Interviewer: The target is a universal stress protein from Deinococci, possibly a single domain of it, with this sequence: MYKRILLPTDGSPCSEKALRQGLELAKTLGAQATVLYVIEDPTAHLPLLPEGVPYEVQLYEDLRRSADAALARAKEIADEVGVPVRTEQLEGLPVPAIVEAAKAYDLVVMGTHGRTGMEKLLLGSVTDGVLHRTHTPVLVVRCA

The starting minibinder is: SLNFILVIRPESKNAYKHVREFLSSFGGLFPDADDLDEDLFAKIDDEDVDSEELAEYRSKSPSAKIELVKDESGEKYLVLDIEI

Predicted structure:
Amino acid sequence: MYKRILLPTDGSPCSEKALRQGLELAKTLGAQATVLYVIEDPTAHLPLLPEGVPYEVQLYEDLRRSADAALARAKEIADEVGVPVRTEQLEGLPVPAIVEAAKAYDLVVMGTHGRTGMEKLLLGSVTDGVLHRTHTPVLVVRCA
Amino acid sequence: SLNFILVIRPESKNAYKHVREFLSSFGGLFPDADDLDEDLFAKIDDEDVDSEELAEYRSKSPSAKIELVKDESGEKYLVLDIEI
Repeated sequence: MYKRILLPTDGSPCSEKALRQGLELAKTLGAQATVLYVIEDPTAHLPLLPEGVPYEVQLYEDLRRSADAALARAKEIADEVGVPVRTEQLEGLPVPAIVEAAKAYDLVVMGTHGRTGMEKLLLGSVTDGVLHRTHTPVLVVRCA
Repeated sequence: SLNFILVIRPESKNAYKHVREFLSSFGGLFPDADDLDEDLFAKIDDEDVDSEELAEYRSKSPSAKIELVKDESGEKYLVLDIEI
């Protein structure tokens, strides 16, 4: 029985389509939905900013603002679908963070720009990385 | 309507259960979900399934399309192409 569904988002139109489909699925199944935004590790790129503001502080504030906006948008979509949603933020690399989070869920819903079939999966770097590493079932939503 | 692809690693001992439970969640939209061949999924886990067996299953399950797909590393995935 699918009871807990993880919905990773990066705020892109593709991830928003996957999010909407995953929320409609959660409503149909009566499952709990959690939207996850991963703030990429800010220490990976640390040039100093000009005087007055360390680059780390300004970069982190911008990244946090983007996460807040994406999660606020996710709550708007959940309201439109008519299903409650929990939101969660993590810091780190998207693939490892999603794989670790997925261990607590029954299903992960992610988007793709390509199609599956034939002899290759053409998914997108994050979705492809999650599929290679997780044992949790992944539902892939076609974005285009 | 929902338009998605369910991707499951076939080496999971629960692959059969996940597919059956998922299709059954739609309240009878996939009445042939109970016809899924448990032996077929066991063979997929053991890498014994050939294309003829999968084609025969697909002819019995017109509502869901099951494909065995390999990536560049040789990792196997069971793909259900479902449109609702």

Designer: Every structure and outcome here is a computed prediction, and nothing has been measured experimentally.

Interviewer: What does H18N do in the binder's first helix?

Designer: The design ranks about level with the parent sequence, which stays. Asparagine keeps the backbone hydrogen bond to target Y2 but loses histidine's packing against target P137, apparently at little cost.

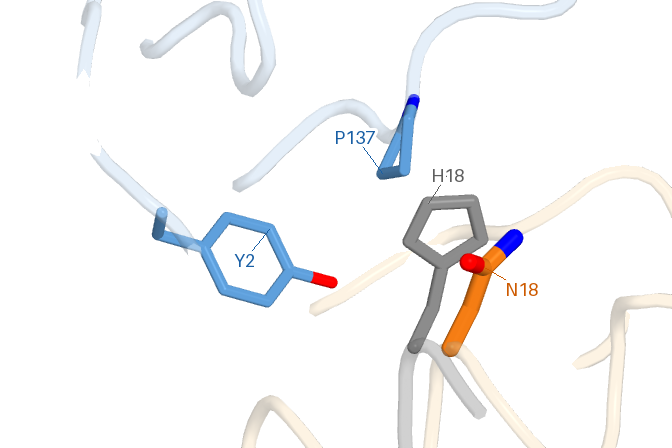
H18N beside target Y2 and P137, with the old side chain gray, the new one orange and target residues blue. Each close-up shows one of several predicted models, with close polar atoms joined by dashes; the text goes by what most predictions agree on, which may be fewer bonds.

Interviewer: And V7L, R9K and D81E together?

Designer: The ranking hardly moves, so none is kept. In the first strand, the longer L7 reaches target L121 and V140 as well as L131. K9 and E81 preserve the polar links to target H132 and R142, while binder N3 loses its hydrogen bond to target Q21.

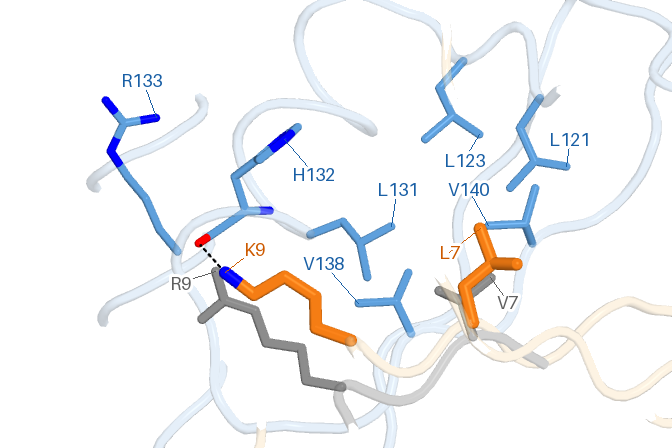
V7L and R9K with target L121, L131, H132 and V140.

Interviewer: What about E72Y, in a loop?

Designer: It ranks about the same and is left out. Glutamate has no steady target contact, and tyrosine only grazes target L121 and D128.

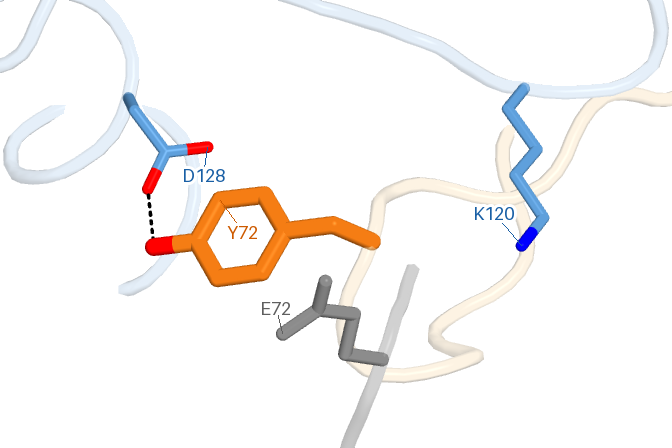
E72Y near target K120 and D128.

Interviewer: How does L6I with R9L fare?

Designer: That design ranks lower, with no reliable placement on the target. In the parent sequence, L6 rests on target L139, and R9 hydrogen-bonds to the backbone of target H132. Leucine's side chain cannot make that bond, but either replacement could be responsible.

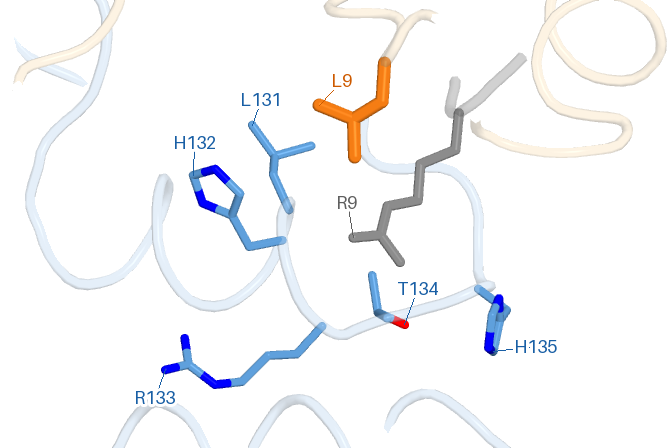
R9L with target H132, R133 and H135.

Interviewer: And Y77I, in the third strand?

Designer: It also ranks lower, and how it docks is uncertain. Tyrosine lies against target L121 and L131, a patch that the shorter, branched isoleucine may be unable to cover.

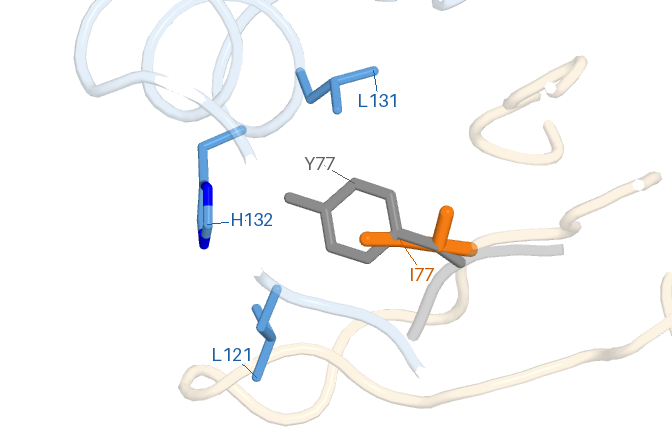
Y77I with target L121, L131 and H132.

Interviewer: What happens with L2N, N3E and F26L?

Designer: This design ranks higher and becomes the parent sequence. N2 trades leucine's packing on target E24 for a hydrogen bond to target Q21. E3 gives up its backbone bond to Q21 and forms a salt bridge with target R142, which binder D81 releases. L26 only brushes target L25, where phenylalanine packed. The new polar pairings may help, though no replacement can be credited alone.

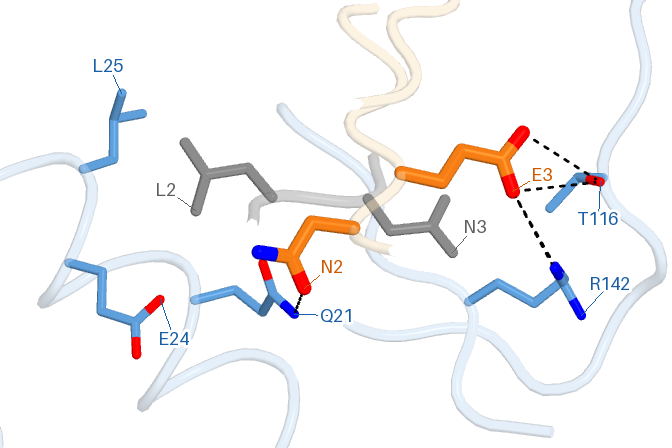
L2N and N3E with target Q21, E24 and R142.

Interviewer: Does N14E in the first helix matter?

Designer: The ranking is essentially unchanged, and the parent sequence stands. Neither side chain steadily touches the target.

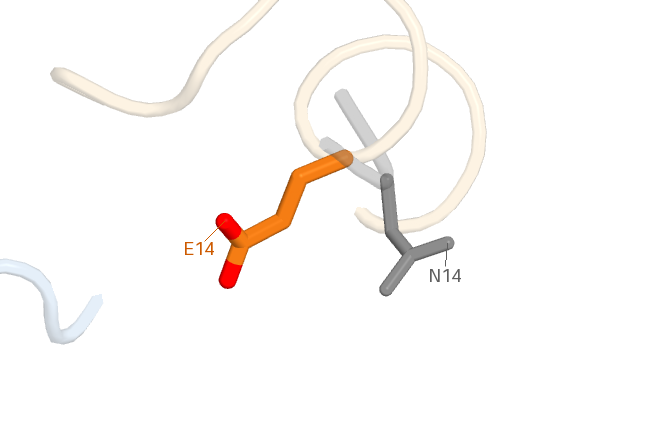
N14E, with no target residue close enough to draw.

Interviewer: What about D81E and I82F, in the third strand?

Designer: The pair ranks higher, and both carry forward. D81 only skims target M118, and E81 has no lasting contact. F82, however, reaches the hydrophobic target L139, whereas isoleucine has no steady partner. That packing is a plausible cause, though it is not tested separately.

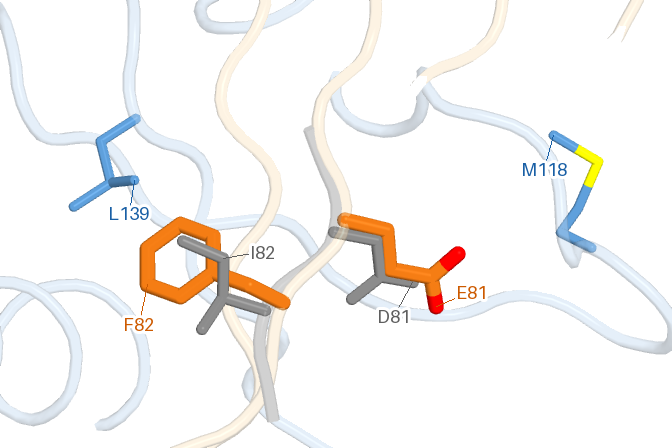
D81E and I82F with target M118 and L139.

Interviewer: And R9K, S25A and E75F?

Designer: Together they rank lower. K9 keeps the bond to target H132's backbone and adds another to target T134. F75 packs against H132, which glutamate only grazes, and position 25 stays marginal, near target L29. These contacts don't explain the drop.

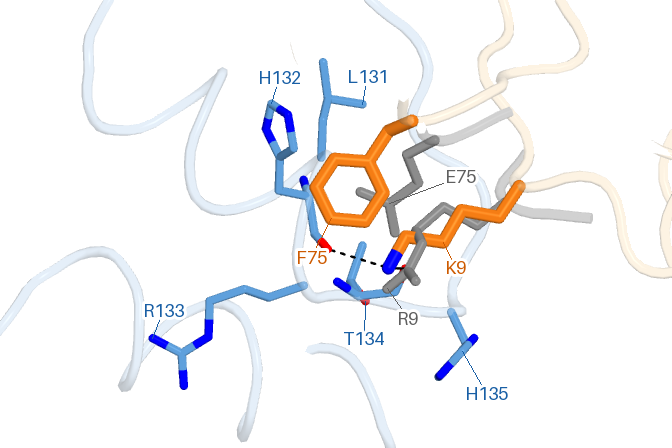
R9K and E75F with target H132 and T134.

Interviewer: What does E75N do alone?

Designer: It ranks below the parent sequence. The faint touch on target H132 disappears, while binder E11 gains packing on target H135. Both replacements at 75 remove a negative charge, so that charge may matter.

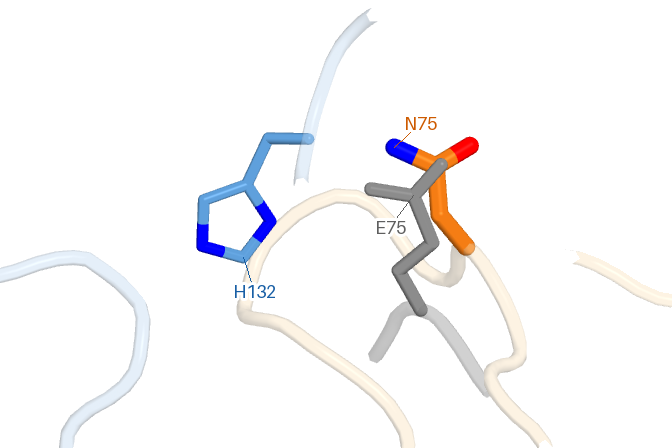
E75N beside target H132.

Interviewer: How about K70E, in the second strand?

Designer: The charge reversal ranks lower. Neither residue makes steady contact with the target, so the interface offers no explanation.

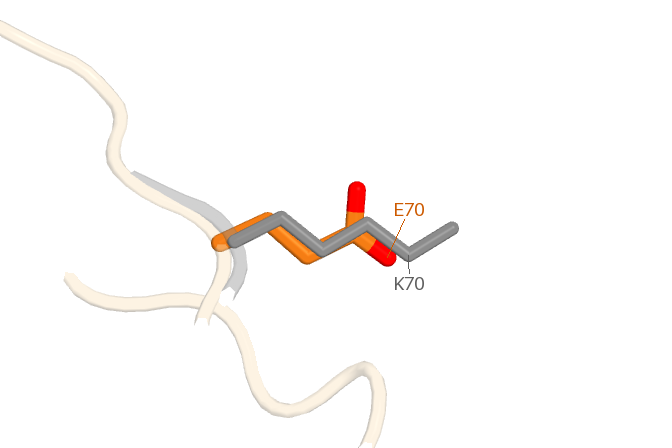
K70E, with no target residue within drawing range.

Interviewer: And I5S with L6I?

Designer: Lower is where this design ranks. S5 keeps the backbone pairing with target V140 but exchanges packing on target L121 for a hydrogen bond to target T116. I6 still meets target L139 and adds L107. Binder N2 and E3 lose their links to target Q21 and R142, so a disturbed strand end may contribute.

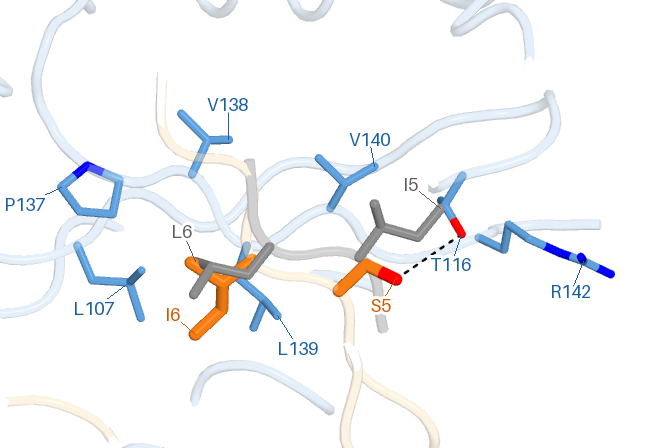
I5S and L6I with target L107, T116, L139 and V140.

Interviewer: What does N14E do now that the parent sequence carries E81 and F82?

Designer: This time it ranks higher and is kept. E14 still has no steady target contact, but binder L6 gains packing on target P137, and binder R9 gains packing and a backbone hydrogen bond with target H135. Any benefit seems indirect and dependent on the surrounding sequence.

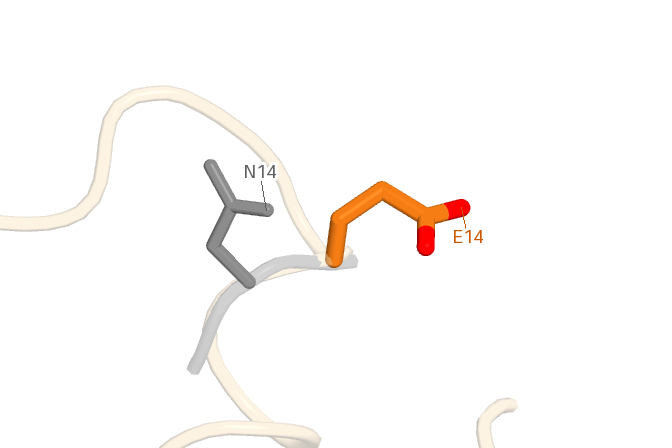
N14E, with no target residue near enough to show.

Interviewer: What follows from E67A, in the second strand?

Designer: The design ranks lower. Alanine touches target M118 but cannot keep glutamate's salt bridge to target K120. The recent contacts with target P137 and H135 from binder L6 and R9 also vanish. New packing elsewhere apparently fails to compensate.

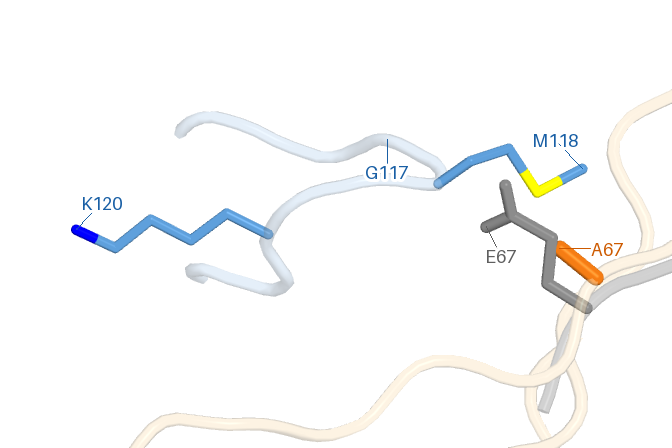
E67A with target M118 and K120.

Interviewer: And L6A?

Designer: It ranks far lower. Leucine packs against target P137 and L139, while alanine scarcely reaches the target's strand. The binder shifts, its R9 loses target H135, and its D71 comes close to the like-charged target D128. Hydrophobic bulk at position 6 probably helps seat the binder.

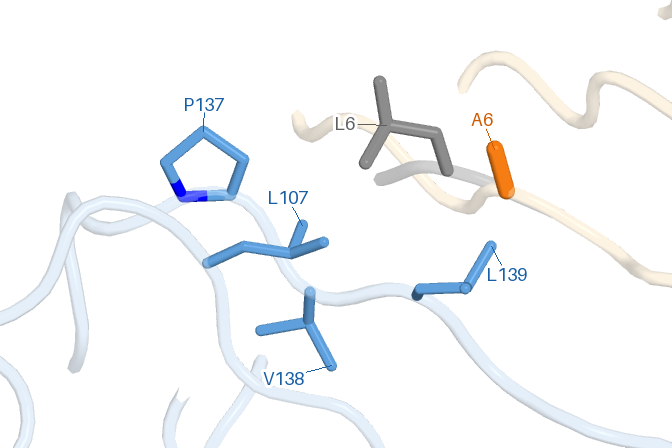
L6A with target P137, V138 and L139.

Interviewer: What about Y77F?

Designer: This one ranks higher and joins the parent sequence. Removing the hydroxyl costs a hydrogen bond to target H132, but the ring now packs against target M118, L131 and H132. Binder R9 and E75 also gain packing, on target R133 and H132 respectively. Taken with Y77I, this suggests the site values the aromatic ring over the hydroxyl.

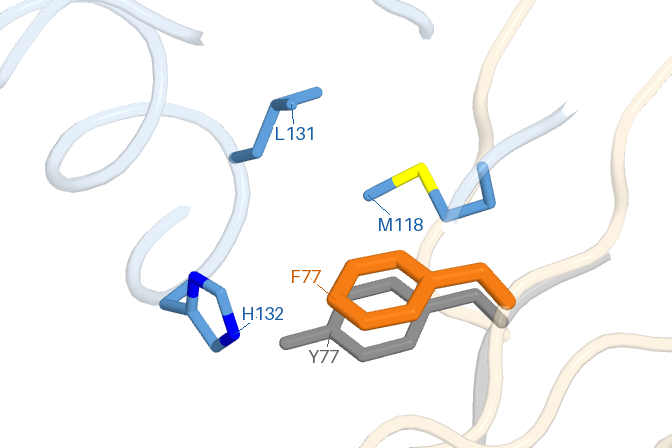
Y77F with target M118, L131 and H132.

Interviewer: And D71S with E75N?

Designer: The combination ranks far lower. Both new side chains touch target H132, but D71's hydrogen bond to it is gone, and binder R9 loses its contacts with target R133 and H135. Removing both acidic groups may loosen this region. E75N already lowers an earlier design's ranking, so D71S cannot take all the blame.

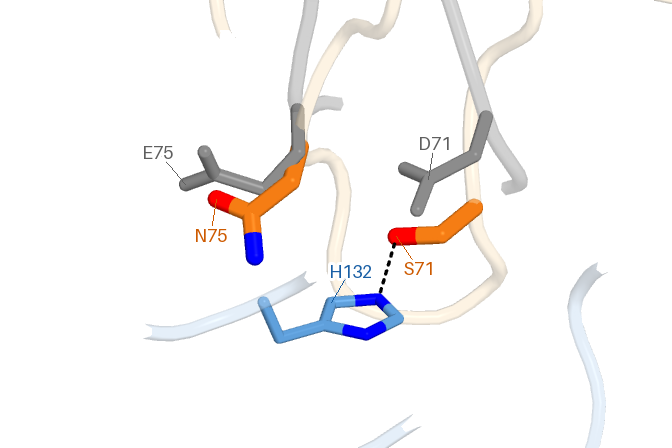
D71S and E75N around target H132.

Interviewer: Which design is best overall?

Designer: The one carrying L2N, N3E, N14E, F26L, Y77F, D81E and I82F. It ranks far higher than the start, with a confidently predicted interface, and reads: SNEFILVIRPESKEAYKHVREFLSSLGGLFPDADDLDEDLFAKIDDEDVDSEELAEYRSKSPSAKIELVKDESGEKFLVLEFEI

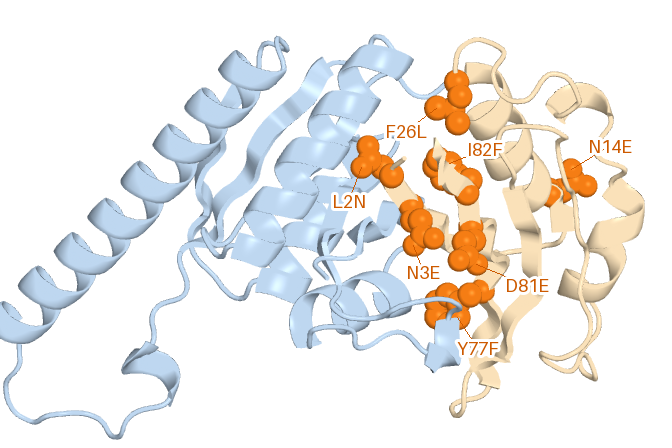
The whole final complex, with the target pale blue, the binder pale orange and side chains that differ from the start as orange spheres.

Interviewer: What does this target want from a binder?

Designer: The predictions favor a strand that pairs, through the backbones of binder I5 and V7, with target V140 and V138. Around it they favor sizeable hydrophobic side chains: binder F4, L6 and F82 on target L139, and binder V7 and an aromatic F77 on target M118 and L131. Binder F22 covers target Y2 and L25.

The favored polar partners are binder E3 for target R142, and binder R9, D71 and E75 around target H132. Lysine appears tolerable at 9 in one combination. The predictions argue against shrinking L6, replacing the ring at 77 with isoleucine, or removing the acids at 67 and 75, especially if D71 goes along with E75. They also favor keeping K70 and E14, although neither steadily touches the target.